# Fitting a nanobody around a loop tryptophan on Protein kinase C-binding protein 1

A tryptophan in a loop is the landmark of this site on Protein kinase C-binding protein 1 from Testudinoidea. The binder is a 114-residue nanobody (VHH). All structures and outcomes here are computed from predicted models of the interface, and none is measured.

Target sequence: MIGGLIVDIHGQMHPEQWVELGFTLSKASLNSGKFSASGSSICYLAIQVHSVSFETLLRGSRSLGKFIDEQDNNWYLCVPSPTNPKPKTGSYYNGGFIMKTFGSRYTGIVAAIHIELPQWVRDIKEYPKFCKALARAIINF

Starting nanobody: QVQLQESGGGLVQAGGSLRLSCAASGSISNADIVGWYRQAPGKQREFVAISQNGRTKYAGSVKGRFTISRDNAKNTVYLQMNSLEPEDTAVYYCNVQIDRRGYWGQGTQVTVSA

Computed backbone of the complex, before any changes:
Amino acid sequence: MIGGLIVDIHGQMHPEQWVELGFTLSKASLNSGKFSASGSSICYLAIQVHSVSFETLLRGSRSLGKFIDEQDNNWYLCVPSPTNPKPKTGSYYNGGFIMKTFGSRYTGIVAAIHIELPQWVRDIKEYPKFCKALARAIINF
Amino acid sequence: QVQLQESGGGLVQAGGSLRLSCAASGSISNADIVGWYRQAPGKQREFVAISQNGRTKYAGSVKGRFTISRDNAKNTVYLQMNSLEPEDTAVYYCNVQIDRRGYWGQGTQVTVSA
Repeated sequence: MIGGLIVDIHGQMHPEQWVELGFTLSKASLNSGKFSASGSSICYLAIQVHSVSFETLLRGSRSLGKFIDEQDNNWYLCVPSPTNPKPKTGSYYNGGFIMKTFGSRYTGIVAAIHIELPQWVRDIKEYPKFCKALARAIINF
Repeated sequence: QVQLQESGGGLVQAGGSLRLSCAASGSISNADIVGWYRQAPGKQREFVAISQNGRTKYAGSVKGRFTISRDNAKNTVYLQMNSLEPEDTAVYYCNVQIDRRGYWGQGTQVTVSA
């Protein structure tokens, strides 16, 4: 059974000014590597794509962060992603309450991803470019 | 911890120029992102310029008039502002991200009179 993907886009003003991809996994769990697919908002996607490890799907070669970064020669710095796999001491929103709530309410395979955009990506000239990059990345994801 | 201090702001007539400096207390040679933002009274802080991954990006309202640069030997980020307009009046903040941690400067006031 193939489900859908819900993407919830918000803005942030963190000093890091990077693109934050939230899968409801905490900053601590990303930093330590102690997490599981069942604790994430993309659990059902991980089950459907079981030939790919969850680490690879989350922040490796098959991750949304990988595909976003490659759309414009690594112009968008995503966390987590292959080149930026964990926030370390940086600010990071993981998707919060809304993502956890909606994840439990859908039947079938529904993945949910929270995106927090830095102010420079939300610029009137840049935001349409990011939205196109995201759409292309989702197709590959 | 890195501290950032902006300088070079002030009062200037429309059409004039200013160069802002942002001195860092530590090395910026490994910074992933350097940038300038501004905040006018009653408004949210907004993007002006960034330099990242060998590329630069400017807000549409300043493109062609402002130039971001940096001098790693002096640990300083610059914003050259030409053809200033009254709507450029704001507090300007520099921003630097190093090793997954970002920093804001304290800000410098730029006031452009008609």

Numbering runs sequentially along each chain, not by an antibody scheme. At the start, the binder's CDR2 gathers around that tryptophan, target Trp75. CDR3 reaches the target loops around Glu16 and Lys88, while framework residues meet target Met13, Gln17 and Trp120. Each variant is made from the best design so far, the incumbent, and compared with it.

## 1. Ile33Tyr/Asn95Tyr/Gly102His

If Ile33Tyr/Asn95Tyr/Gly102His goes into the binder, binding is predicted to weaken sharply. In the incumbent, CDR1's Ile33 only grazes the target, while CDR3's Asn95 hydrogen bonds to the backbone of target Pro15 and the Gly102 backbone bonds to target Glu16. The variant cannot be placed reliably. Three added rings may crowd the interface, but none can be blamed individually. The starting design stays.

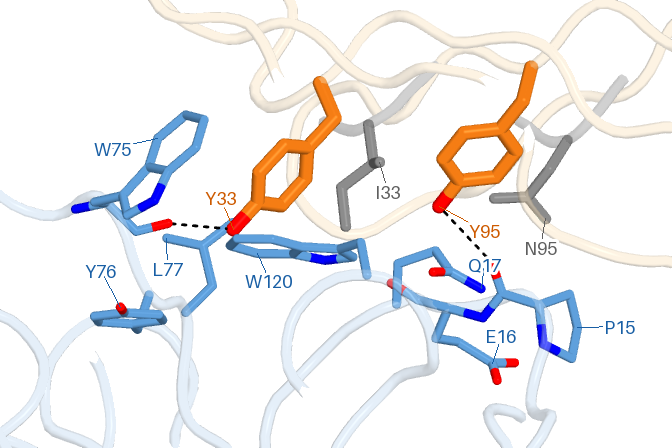
Ile33Tyr and Asn95Tyr near target Pro15, Glu16, Gln17 and Trp75, with old side chains gray, new ones orange and target residues blue. Dashes in these pictures mark polar contacts in a single prediction; the text follows the consensus of the predictions, so the two can differ.

## 2. Arg55Leu

Arg55Leu probably improves binding a great deal, according to the prediction. In CDR2, Arg55 lies against target Trp75 and makes a salt bridge and a backbone-directed hydrogen bond to target Asp72. Leucine gives up both polar links and rests against target Asn73 and Trp75.

Binder Lys57 takes over the Asp72 salt bridge and Ile33 closes onto Trp75, although Gln52 loses its hydrogen bond to that residue's backbone. A compact hydrophobic side chain plausibly suits the indole, with a neighbor covering the charge. Leu55 is carried forward.

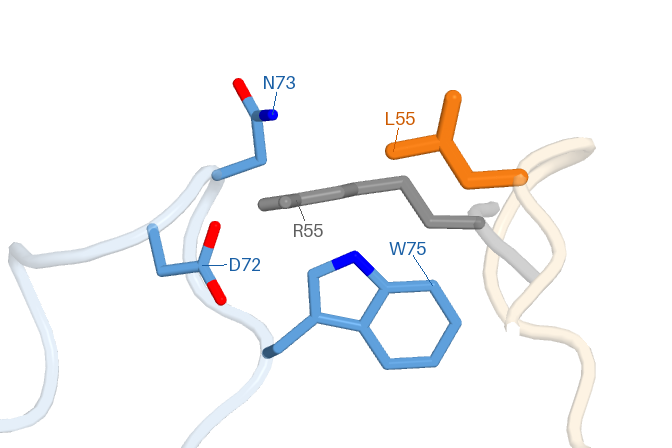
Arg55Leu beside target Asp72, Asn73 and Trp75.

## 3. Ser51Asn

Honestly, the Ser51Asn mutant looks like a big step backward in the model. Ser51 in CDR2 has only marginal contact with target Trp75, yet the variant has no dependable binding geometry. The contacts do not explain this, and the incumbent stands.

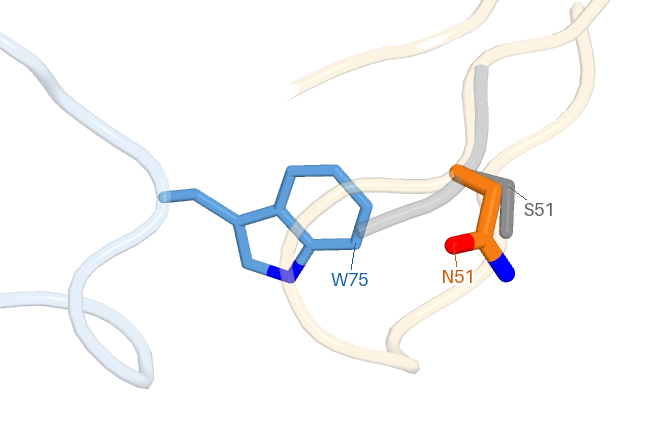
Ser51Asn laid onto the earlier design's pose, beside target Trp75.

## 4. Gly102Asn

The note for Gly102Asn is that it makes the nanobody a much worse predicted binder. Gly102 bonds to target Glu16 through its backbone, and with asparagine no trustworthy complex emerges. Glycine's small size or unusual backbone freedom may be what lets CDR3 sit comfortably here. The glycine stays.

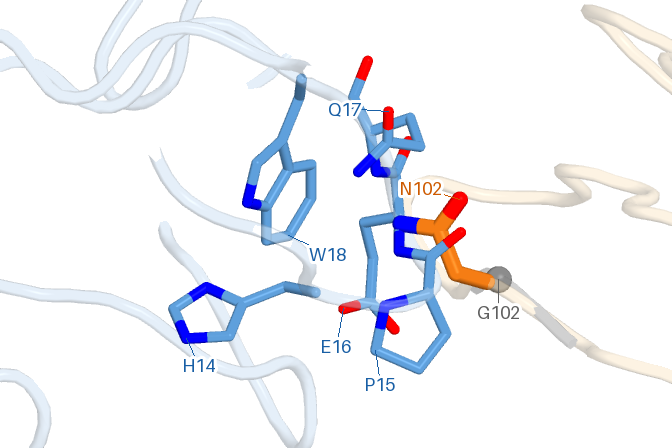
Gly102Asn laid onto the earlier pose, against target His14 through Trp18.

## 5. Asn95Leu/Gln97Asn/Gly102Asn

The Asn95Leu/Gln97Asn/Gly102Asn variant's affinity is estimated to be far below the incumbent's. All three CDR3 positions face target Pro15 or Glu16, and their new contacts are uncertain. A leucine side chain cannot reproduce Asn95's hydrogen bond, but Gly102Asn is damaging alone, so this says little about the other two mutations. None is kept.

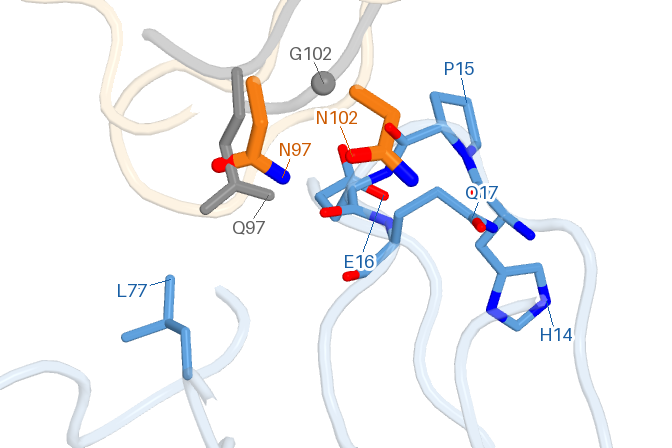
Gly102Asn and Gln97Asn laid onto the earlier pose, near target Pro15, Glu16, Gln17 and Leu77.

## 6. Gly102Tyr

If Gly102Tyr is introduced, binding is expected to weaken greatly. The backbone bond to target Glu16 can no longer be assigned because the nanobody's placement becomes unreliable. An amide and an aromatic ring now fare alike, suggesting that losing glycine matters more than what replaces it. The incumbent holds.

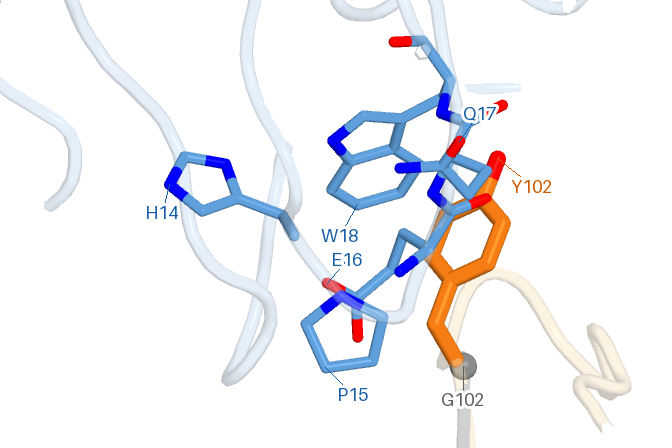
Gly102Tyr laid onto the earlier pose, against target His14 through Trp18.

## 7. Asn95Pro/Arg100Glu/Tyr103Asn

Asn95Pro/Arg100Glu/Tyr103Asn probably impairs binding severely, going by the model. In the incumbent's CDR3, Asn95 bonds to target Pro15, Tyr103 skims that proline, and Arg100 contacts target Asn84 and bonds to the Thr83 backbone. The variant finds no convincing fit. Proline could distort the base of CDR3, and the charge reversal could also matter, but these effects cannot be separated. The set is dropped.

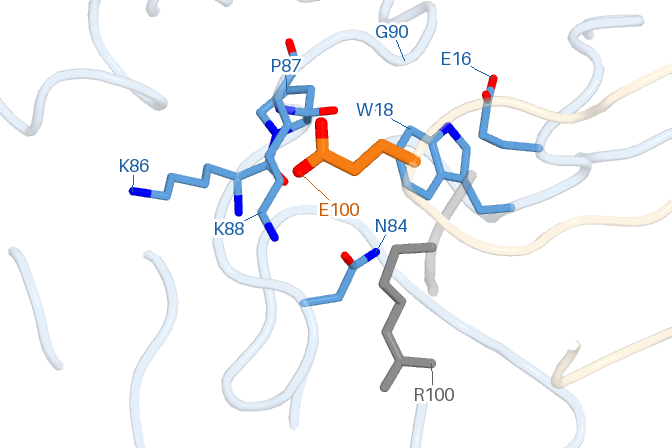
Arg100Glu laid onto the earlier pose, near target Trp18, Asn84, Lys86 and Lys88.

## 8. Gln52Arg/Thr56Ile/Gln97Asn

The Gln52Arg/Thr56Ile/Gln97Asn mutant honestly looks like an improvement in the prediction. In CDR2, Arg52 keeps glutamine's contact with target Trp75 and adds a hydrogen bond to the target Asn74 backbone, while position 56 stays peripheral. In CDR3, Asn97 exchanges glutamine's packing against target Glu16 for a hydrogen bond to its backbone.

Binder Ile33 loses its close contact with Trp75. The new bonds may outweigh that, since both side chains are good donors to backbone carbonyls, though no single mutation can claim the gain. All three are carried forward.

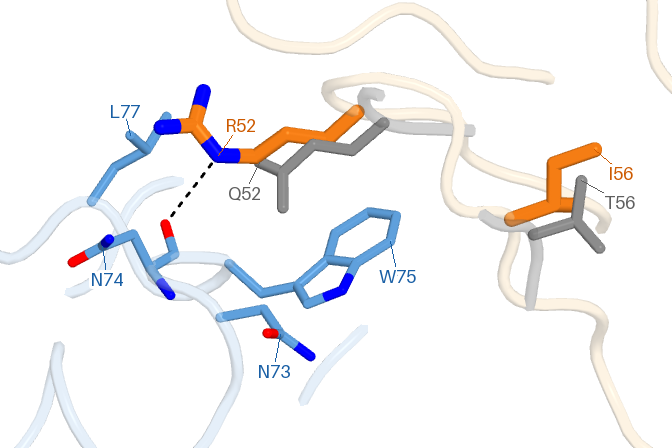
Gln52Arg and Thr56Ile near target Asn73, Asn74, Trp75 and Leu77.

## 9. Ser51Tyr/Ala59Arg/Arg101Trp

Mark Ser51Tyr/Ala59Arg/Arg101Trp down as making predicted binding far worse. The original residues sit at the fringe: CDR2's Ser51 and Ala59 by target Trp75 and Asp123 respectively, and CDR3's Arg101 by target Glu16 and Thr89. The variant cannot be positioned with confidence, and such faint contacts identify no culprit. The incumbent remains.

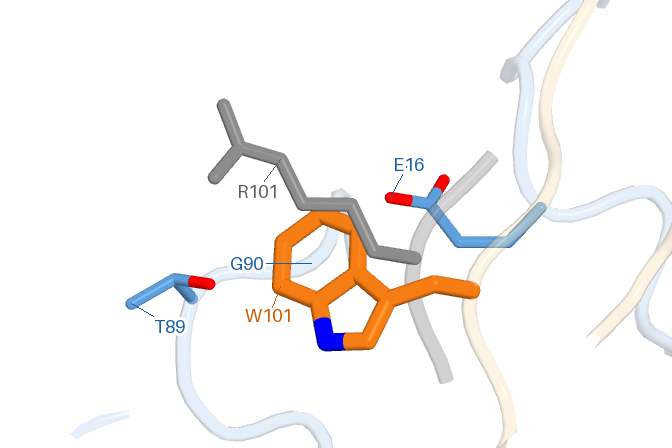
Arg101Trp near target Glu16, Thr89 and Gly90.

## 10. Arg52Tyr

The Arg52Tyr variant's affinity is estimated to be much lower than the incumbent's. Arg52 lies along target Trp75 while bonding to the Asn74 backbone, whereas tyrosine yields no credible arrangement. A rigid ring may be unable to follow the path that flexible glutamine or arginine takes past the indole. Arg52 stays.

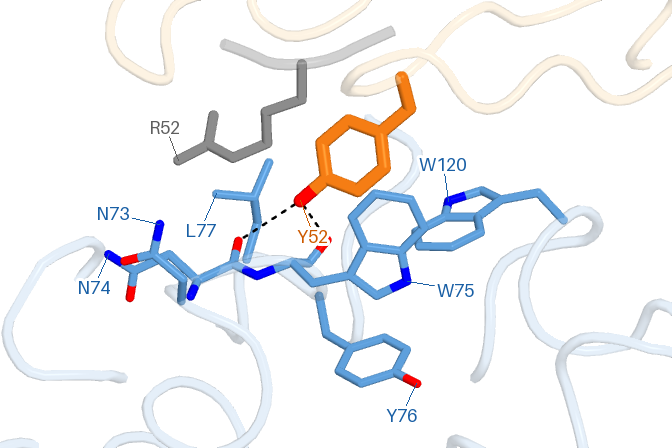
Arg52Tyr near target Asn74, Trp75, Leu77 and Trp120.

## 11. Ile33Met/Arg100Asn/Tyr103Glu

If the binder takes on Ile33Met/Arg100Asn/Tyr103Glu, binding is predicted to improve. Like the arginine before it, Asn100 contacts target Trp18 and hydrogen bonds to Asn84. It also meets target Lys88, bonds to the Lys86 backbone and pairs backbone to backbone with Gly90. Binder Asp99 gains a salt bridge to Lys88. A short, neutral amide may nestle into this lysine-bearing loop more easily than a long cation.

Met33 gives up isoleucine's contact with target Leu77, which binder Asp32 and Arg52 now cover, and Glu103 stays marginal. Position 100 shows the richest change, but the gain belongs to the set, and all three are kept.

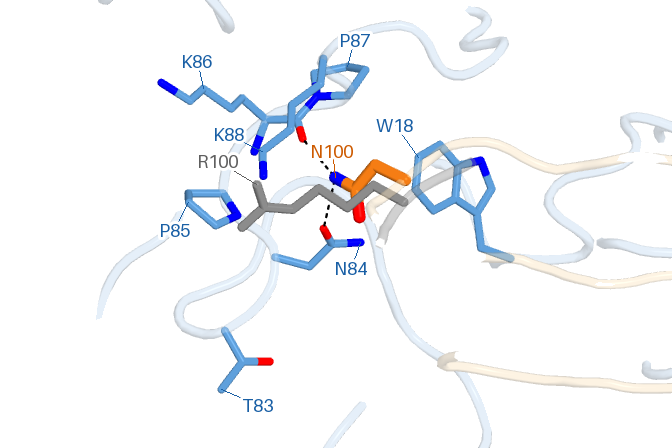
Arg100Asn among target Trp18, Asn84, Lys86 and Lys88.

## 12. Met33Tyr/Ser51Tyr/Ile56Val

Met33Tyr/Ser51Tyr/Ile56Val probably makes little difference to predicted binding. Where Met33 hardly engages, Tyr33 fits against target Gln17, Trp18, Leu77 and Trp120 and bonds to the Trp75 and Leu77 backbones. Binder positions 51 and 56 remain peripheral, and Arg52 loses its Leu77 contact.

Gains and costs may cancel, so more contacts need not mean a better design. Position 51 can also evidently hold a large residue in this setting. The incumbent is retained.

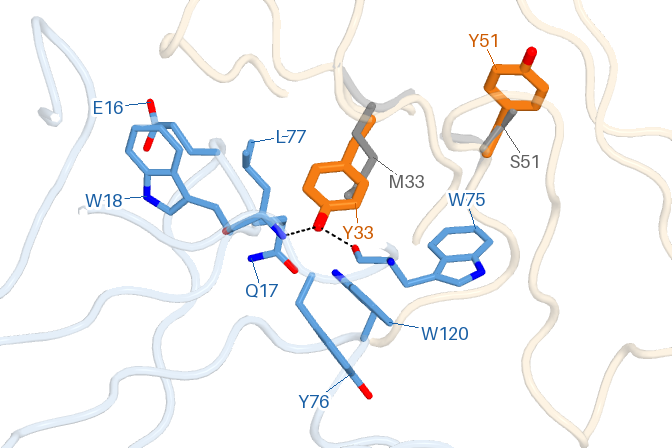
Met33Tyr and Ser51Tyr near target Gln17, Trp18, Trp75, Leu77 and Trp120.

## 13. Arg52Lys/Ile56Met/Asn100Phe

Frankly, the Arg52Lys/Ile56Met/Asn100Phe mutant looks like a step backward in the model. Lys52 touches target Asn74 and Trp75 but lacks arginine's hydrogen bond and Leu77 contact. Phe100 merely leans on target Asn84, without asparagine's polar network, and Met56 stays at the edge. Binder Met33 gains contact with Trp75, while Asn97 loses packing against target Glu16. The missing hydrogen bonds at both sites are a plausible cause. Nothing is carried forward.

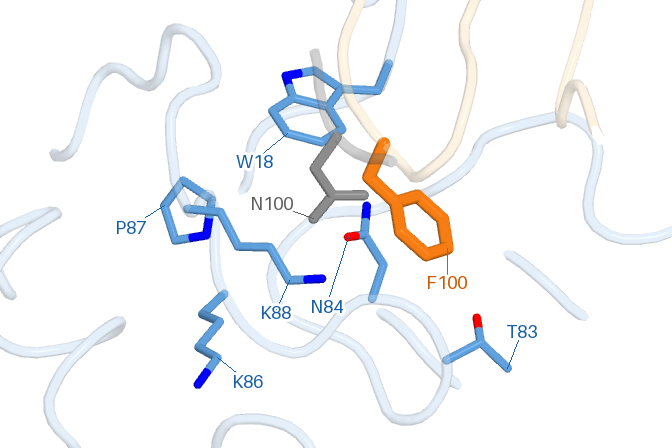
Asn100Phe near target Trp18, Asn84, Lys86 and Lys88.

## 14. Ile50Leu/Arg101Lys/Gly102Thr

The note for Ile50Leu/Arg101Lys/Gly102Thr is that it makes computed binding much worse. CDR2's Leu50 preserves the contacts with target Trp75 and Trp120, while Lys101 loses arginine's already faint contact. Thr102 touches target Pro15 and bonds to the Pro15 and Glu16 backbones.

However, binder Asn95 loses its Pro15 bond, framework Arg45 leaves target Met13 for Gln119, and binder Lys63 approaches the like-charged target Lys125. Replacing the glycine may shift the whole fit, although it is not isolated here. The incumbent stays.

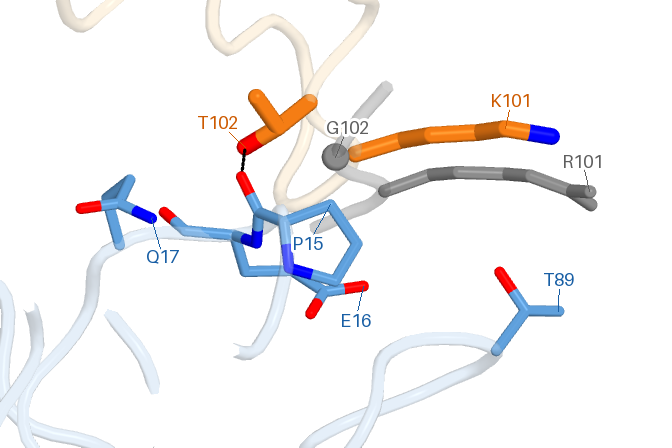
Gly102Thr and Arg101Lys near target Pro15, Glu16, Gln17 and Thr89.

## 15. Leu55Gly/Lys57Asn/Asn100Ile

The Leu55Gly/Lys57Asn/Asn100Ile variant's affinity is estimated to fall far short of the incumbent's. Gly55 loses leucine's snug contact with target Asn73 and Trp75. Nearby in CDR2, Asn57 still meets Trp75 but replaces salt bridges to target Asp72 and Glu126 with a hydrogen bond to Glu126. Ile100 touches target Trp18 and Asn84 without hydrogen bonding.

Packing, charge pairing and polar fit suffer together, and new contacts from binder Met33 and Phe47 apparently cannot compensate. The variant is dropped.

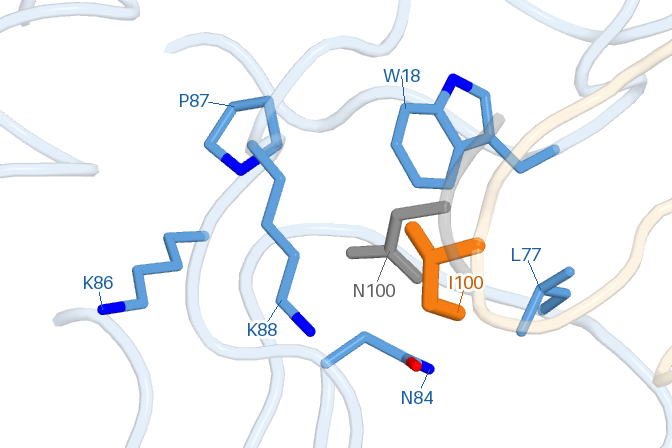
Asn100Ile near target Trp18, Leu77, Asn84 and Lys88.

## The final design and what the target wants

The best design overall is variant 11: QVQLQESGGGLVQAGGSLRLSCAASGSISNADMVGWYRQAPGKQREFVAISRNGLIKYAGSVKGRFTISRDNAKNTVYLQMNSLEPEDTAVYYCNVNIDNRGEWGQGTQVTVSA

It carries Ile33Met/Gln52Arg/Arg55Leu/Thr56Ile/Gln97Asn/Arg100Asn/Tyr103Glu. Its interface is confidently modelled, and it is predicted to bind far better than the starting nanobody.

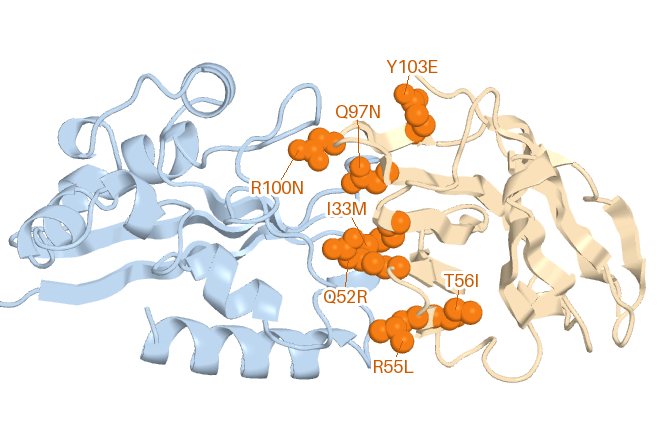
The whole final complex, with the target pale blue, the binder pale orange and side chains that differ from the start as orange spheres.

Around target Trp75, the predictions favor a CDR2 with aliphatic side chains at 50 and 55, a long, flexible hydrogen bond donor such as Arg52, and a cation at 57 between target Asp72 and Glu126. Leu55 is the only gain traced to a single mutation.

In CDR3, they favor short polar residues that bond to the target's backbone: Asn95 at Pro15, Asn97 at Glu16 and Asn100 in the loop from Asn84 to Gly90. Binder Asp99 pairs with target Lys88, and position 102 should remain glycine. The binder's framework residues Tyr37, Arg45, Phe47 and Trp104 complete the interface, though alternatives there are untested.

The predictions argue most directly against replacing Gly102, or placing tyrosine at 52 or asparagine at 51. Hydrophobic residues at 100, substitutions at 95 and trimming 55 and 57 also look best avoided, though that evidence comes only from combined mutations.